# Substitutions in a nanobody against a DUF2513 domain-containing protein

The nanobody covers a helical face and the neighboring loops and strands of its target, a DUF2513 domain-containing protein from Neisseriales. Every structure and effect on binding described here comes from computation, not experiment.

Target sequence: MTRNETLIFRTLRLLQTMHIQYLDERKLFLALSRESGGEYSAADVHEHLVYMQQNGLLKPVRTADNHTAYALDWGGYDYLDAS

Starting nanobody: QVQLVETGGGLVQPGGSLRLSCTASGFTFSDYYMNWVRQAPGKGLEWLSGIGPIRGKLYYADSVKGRFTISRDNAKNTLYLQMNSLQPDDTAVYFCAKESVEDDDIYYDDDDEIYWGQGTQVTVSS

Numbering is sequential along each chain, not by an antibody scheme. Initially, binder Y33, W47, Y59 and E99 surround target R34, while binder N35 and E99 rest against target L30. Binder Y108 meets target Y22 and T63, and binder W116 meets target R26. Each trial alters the working design, the best nanobody so far, and is compared with it.

## Trial 1: Y108E

Our model estimates that Y108E leaves binding about the same. In CDR3, the tyrosine lies against target Y22 and T63, whereas glutamate finds no lasting partner. Those ring contacts therefore seem to contribute little. The starting nanobody remains the working design.

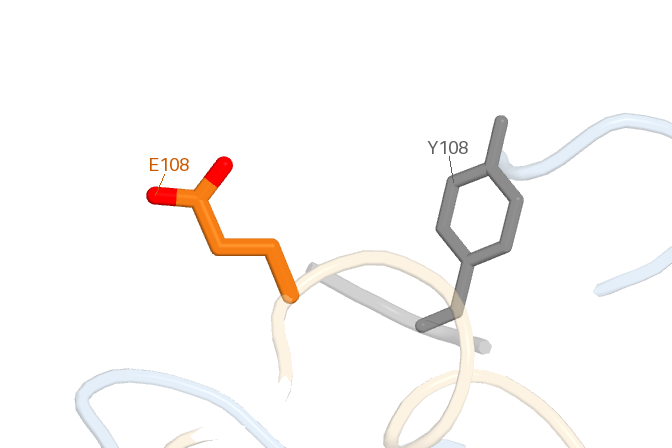
Y108E with the old binder overlaid on the new pose, the old side chain gray and the new orange; target residues, otherwise blue, are too distant to draw. Throughout, dashed lines are the polar contacts of just the one model drawn; the text counts only contacts that most of the models share.

## Trial 2: D105G+I114V

With D105G+I114V, predicted binding improves. Both positions lie in CDR3. Unlike the isoleucine, V114 settles against target K27 and L30, while G105 gives up only marginal contact with target H19 and I20. The pose shifts: binder Y107 gains target M18 and L23, and binder Y108 leaves target T63. Added nonpolar packing plausibly helps, though neither substitution can be credited alone. Both are carried forward.

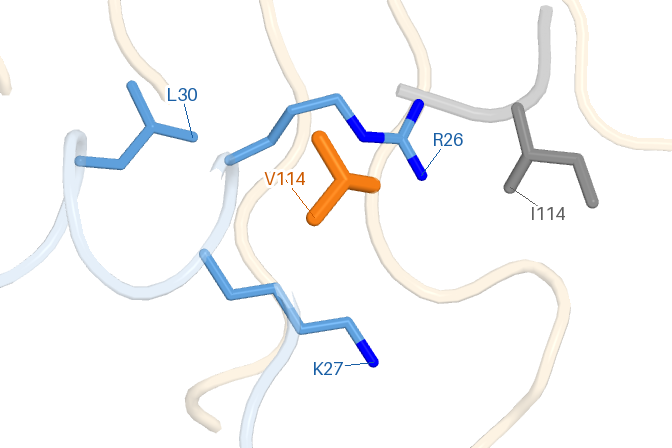
I114V with target R26, K27 and L30, the old binder overlaid on the new pose.

## Trial 3: Y33M

Against the target, the Y33M form is predicted to perform far better than the working design. This CDR1 position contacts target R34 before and after, and flexible methionine may fit the arginine's hydrocarbon stem better than a rigid ring does. Elsewhere, binder L45 gains a backbone hydrogen bond with target A42, and binder N35 leaves target L30. Binder D110 forms a salt bridge with target K27, although it also nears the like-charged target D24. Y33M is kept.

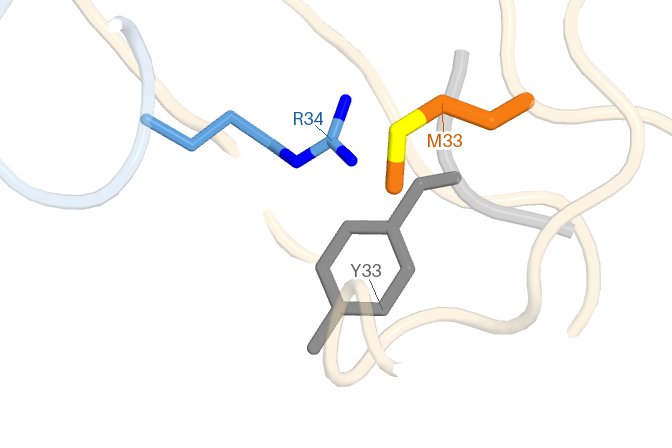
Y33M beside target R34.

## Trial 4: V114T

When V114T is modeled, the complex is destabilized. Threonine keeps the backbone hydrogen bond to target R26 but loses valine's packing against target R26, K27 and L30. The two side chains are similar in shape, which suggests that a hydroxyl is a poor replacement for a methyl on this patch. V114 stays.

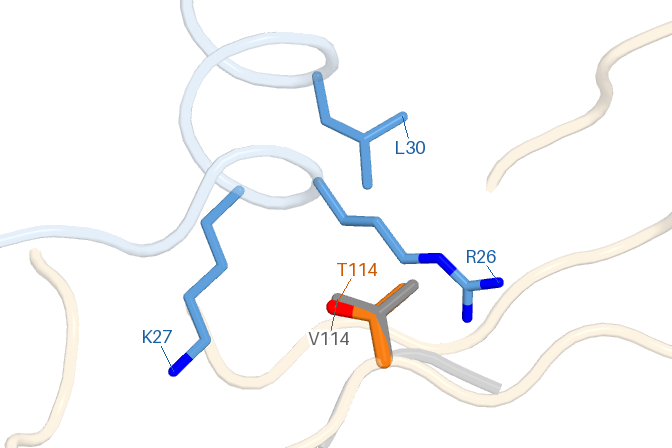
V114T with target R26, K27 and L30.

## Trial 5: G105I+D109P

The computed effect of G105I+D109P on binding is unfavorable. Both CDR3 positions only graze the target, before and after. Binder S100 gains a hydrogen bond to target K27, but binder Y107 and Y108 lose target L23 and H19, respectively. Removing glycine and adding proline both restrict the backbone, so either could displace these tyrosines. The pair is dropped.

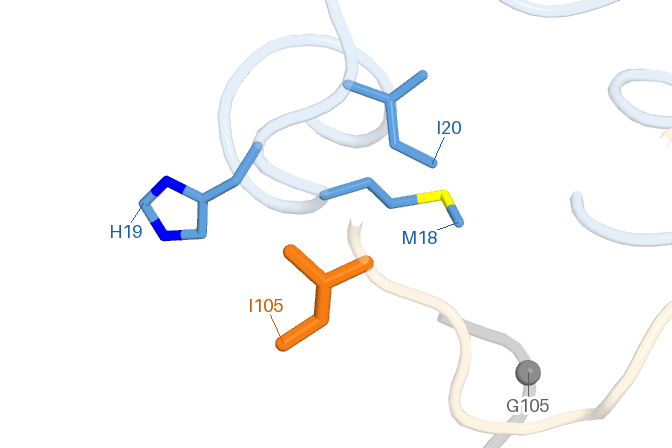
G105I with target M18, H19 and I20, the old binder overlaid on the new pose.

## Trial 6: D111G

Our model estimates that D111G diminishes binding. This CDR3 aspartate only brushes target K27, and glycine makes no lasting contact. However, neighboring binder D110 loses its salt bridge to K27, and binder E113 replaces it near the acidic target D24. D111 may help position the loop, and it is retained.

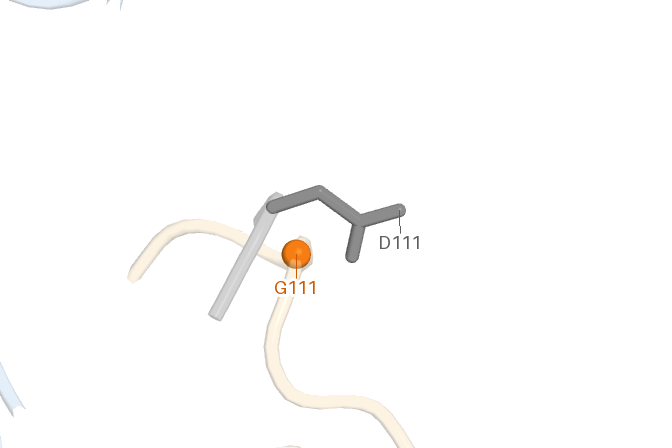
D111G, with no target residue near enough to draw.

## Trial 7: V101W+D110G

With V101W+D110G, predicted binding suffers greatly. CDR3 position 101 hardly reaches target R34 with either side chain. Binder D110, by contrast, lies against target Y22, L23 and K27, pairs with the lysine's charge and hydrogen-bonds to the backbone of target D24. Glycine loses all of this, and nearby CDR3 contacts also lapse. That loss is the likelier cause, although the substitutions are not separated. Neither is kept.

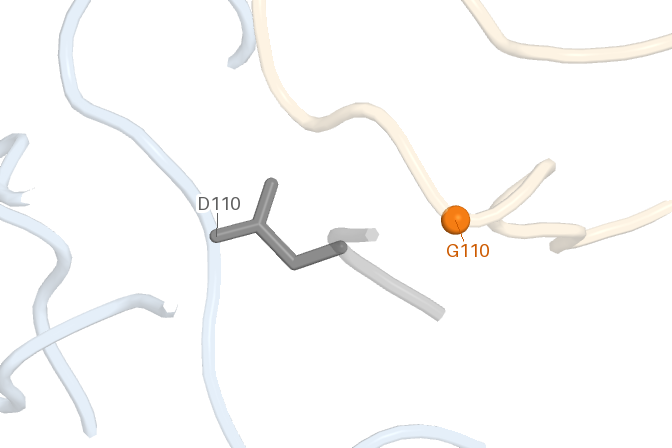
D110G with the old binder overlaid on the new pose and no target residue near enough to draw.

## Trial 8: Y59H+E99L

The Y59H+E99L form is expected to perform far worse than the working design. Beforehand, binder Y59 in CDR2 rests on target R34, while E99 in CDR3 forms a salt bridge with that arginine and touches target L30. The variant cannot be placed reliably, so its contacts are unknown. Leucine cannot supply the charge pairing, a plausible cause, but the histidine may contribute. Both are discarded.

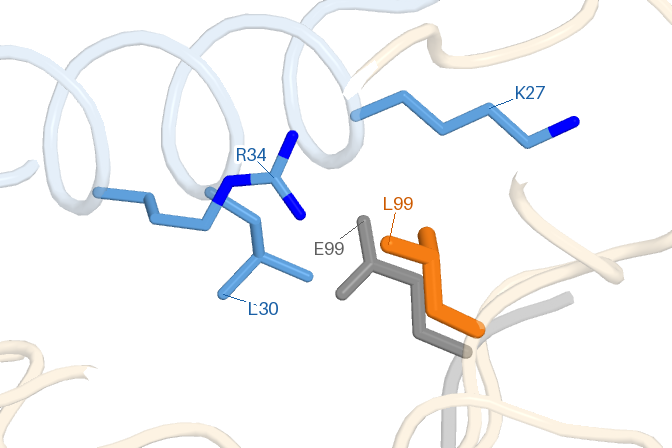
E99L with target K27, L30 and R34.

## Trial 9: D112Y

When D112Y is modeled, the complex is strongly destabilized. This CDR3 position trades a backbone hydrogen bond to target K27 for ring contacts with target Y22 and T63. Binder D111 takes over the hydrogen bond and binder Y107 gains target A31 and R34, but binder D110 loses its salt bridge to K27. The new contacts apparently fail to offset weaker charge pairing around the lysine. D112 stays.

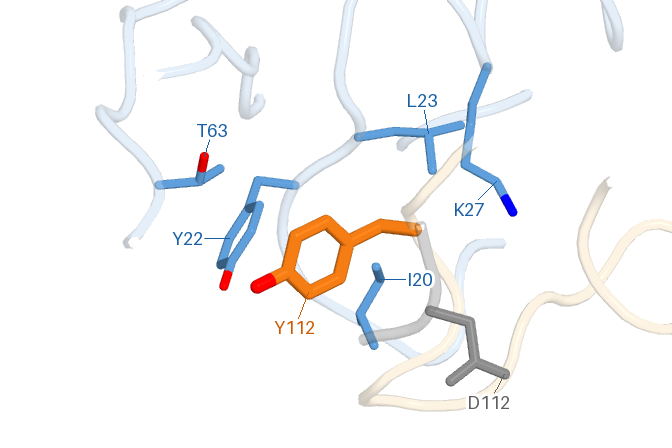
D112Y with target I20, Y22, L23, K27 and T63, the old binder overlaid on the new pose.

## Trial 10: Y59Q+G105R

The computed effect of Y59Q+G105R is strongly unfavorable. Binder Q59 still contacts target R34, and R105 has no stable partner. The pose shifts, pulling binder Y107 off target M18, L23 and K27. As in trial 5, replacing G105 coincides with lost Y107 packing, suggesting that the loop needs glycine, though removal of the Y59 ring may also matter. Neither substitution is kept.

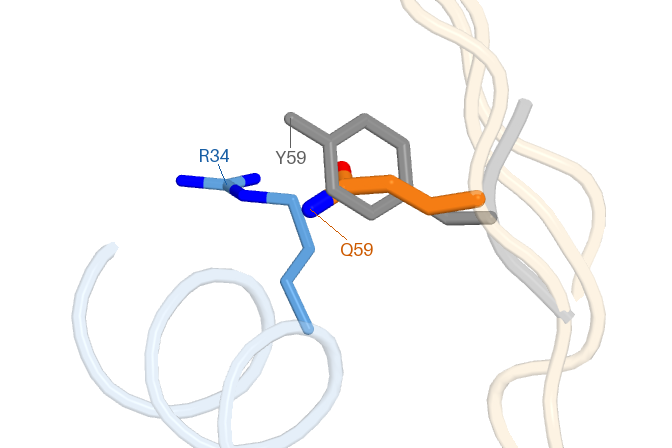
Y59Q beside target R34.

## Trial 11: M33G+E113D

Our model estimates that M33G+E113D weakens binding. Glycine removes methionine's contact with target R34. In CDR3, D113 gains a salt bridge with target R26 and a hydrogen bond to target H67, but exchanges one acidic target neighbor, D65, for another, D24. Binder D110 also loses its salt bridge to target K27. The losses seem to outweigh the gains, and the pair is dropped.

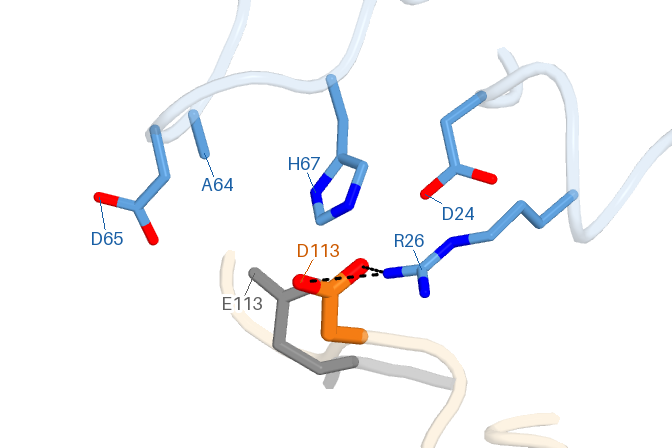
E113D with target D24, R26, A64, D65 and H67.

## Trial 12: G105W+V114D

With G105W+V114D, predicted binding falls sharply. Binder D114 keeps the backbone hydrogen bond to target R26 and contact with target K27, but loses packing against R26 and L30 and brings negative charge near target D24. Binder W105 finds no partner, the pose shifts, and binder Y107 again leaves target M18, L23 and K27. Either substitution could be responsible, and neither is kept.

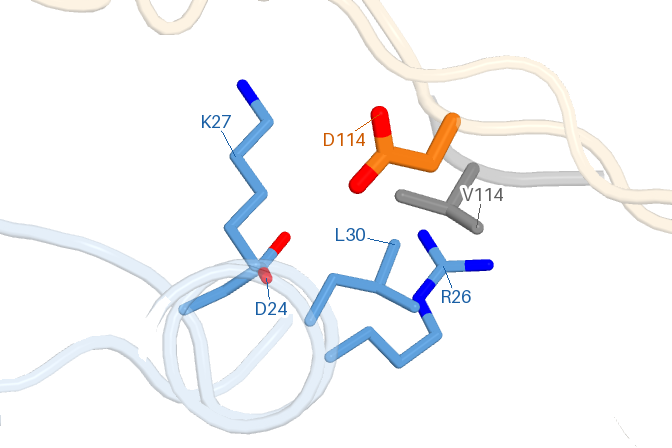
V114D with target D24, R26, K27 and L30, the old binder overlaid on the new pose.

## Trial 13: E99Y

The E99Y form is predicted to perform far worse than the working design. Glutamate touches target L30 and pairs with target R34, whereas the tyrosine variant yields no reliable placement. Together with trial 8, this single substitution suggests that the site needs the carboxylate, although tyrosine's bulk could also interfere. E99 stays.

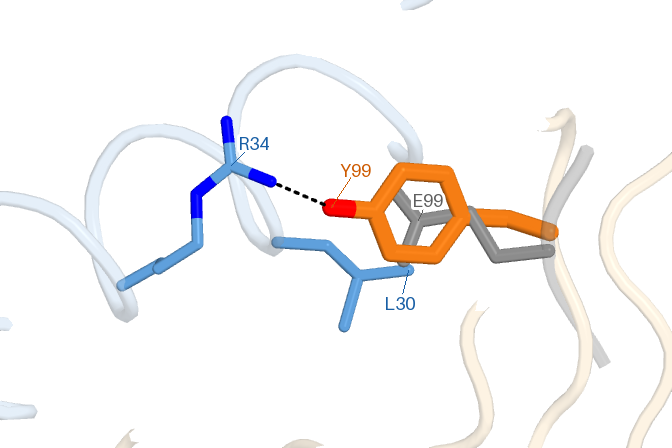
E99Y with target L30 and R34.

## Trial 14: S100D+D110M

When S100D+D110M is modeled, the complex is stabilized. CDR3 position 100, previously without a steady contact, takes over the salt bridge to target K27. Binder M110 lies along target I20, Q21 and Y22, and its backbone hydrogen-bonds to K27, as does that of binder D109. Binder N35 regains target L30 and hydrogen-bonds to target R34, while binder L45, Y107 and Y108 lose target A42, M18 and H19, respectively.

The pair plausibly preserves charge pairing with the lysine while removing an acid from beside target D24. Neither substitution is tested alone, and both are carried forward.

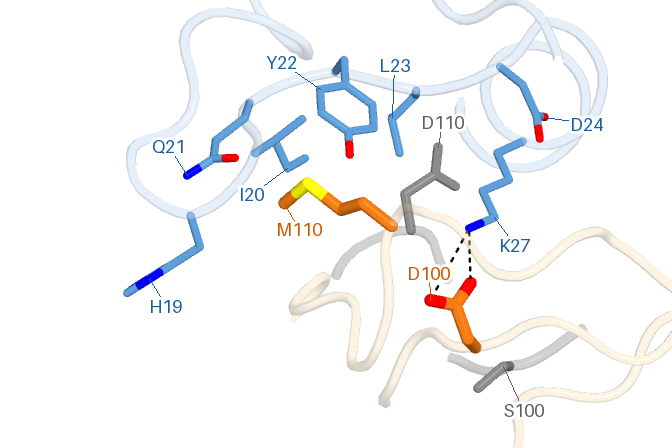
S100D+D110M with target H19, I20, Q21, Y22, L23, D24 and K27.

## Trial 15: M110S+V114I

The computed effect of M110S+V114I on binding is unfavorable. Isoleucine keeps valine's contacts with target R26, K27 and L30, but serine merely skims target I20 and K27. Binder D100 loses its salt bridge, and binder N35 leaves target L30 and R34, although binder Y107 and Y108 regain some packing. The missing methionine is the more evident explanation, but I114 cannot be excluded. Both are discarded.

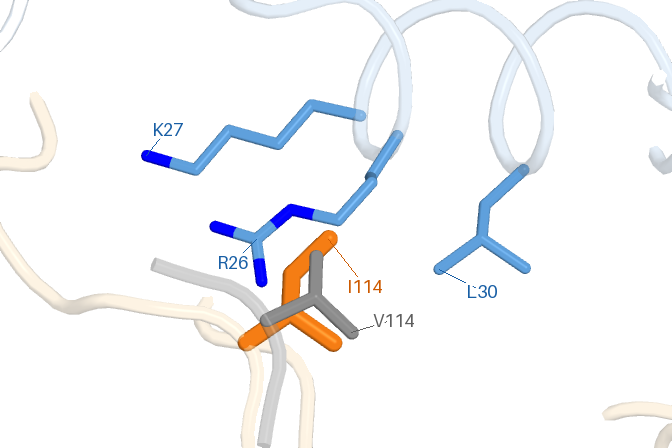
V114I with target R26, K27 and L30.

## Trial 16: Y59H+D111Y

Our model estimates that Y59H+D111Y reduces binding. Histidine maintains contact with target R34. In the working design, binder D111 now sits against target T63 and A64 and hydrogen-bonds to target Y22 and the A64 backbone. Tyrosine only grazes Y22, and binder M110 loses target Q21, while binder D62 gains target G37. A compact polar residue seems to suit position 111, though H59 may share the cost. Neither substitution is kept.

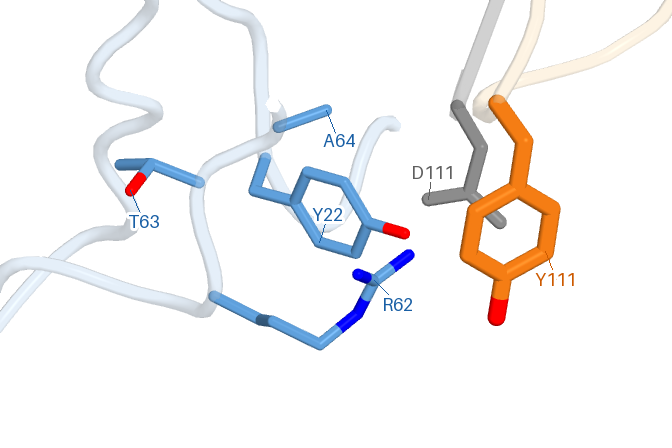
D111Y with target Y22, R62, T63 and A64.

## Y33M+S100D+D105G+D110M+I114V

The best design of the series is that of trial 14. It is predicted to bind far better than the start, and its interface is modeled with confidence.

Final nanobody: QVQLVETGGGLVQPGGSLRLSCTASGFTFSDYMMNWVRQAPGKGLEWLSGIGPIRGKLYYADSVKGRFTISRDNAKNTLYLQMNSLQPDDTAVYFCAKEDVEDDGIYYDMDDEVYWGQGTQVTVSS

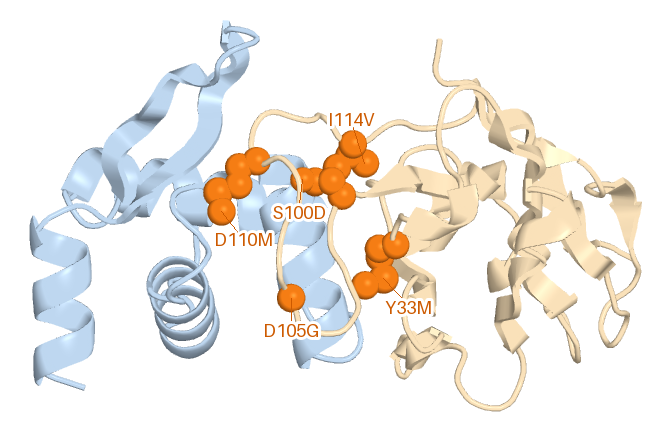
The whole final complex, with the target pale blue, the binder pale orange and side chains that differ from the start as orange spheres.

The predictions favor a binder organized around two basic target residues, R34 and K27. At R34, they favor an acid at binder position 99 and methionine at 33, accompanied by N35, Y59 and framework W47. At K27, they favor an acidic partner, best placed at binder position 100 with methionine at 110, together with hydrogen bonds from the CDR3 backbone. Small, nonpolar valine suits position 114, against target L30 and the stems of R26 and K27. Binder G105, D111 and D112 appear to support the loop arrangement that presents Y107 and residue 110 to the target.

The predictions disfavor uncharged replacements for E99, polar residues at 114, bulky rings at 111 or 112, and glycine at 111. On evidence from paired substitutions only, they also disfavor replacing G105 or Y59 and placing very small residues at 33 or 110.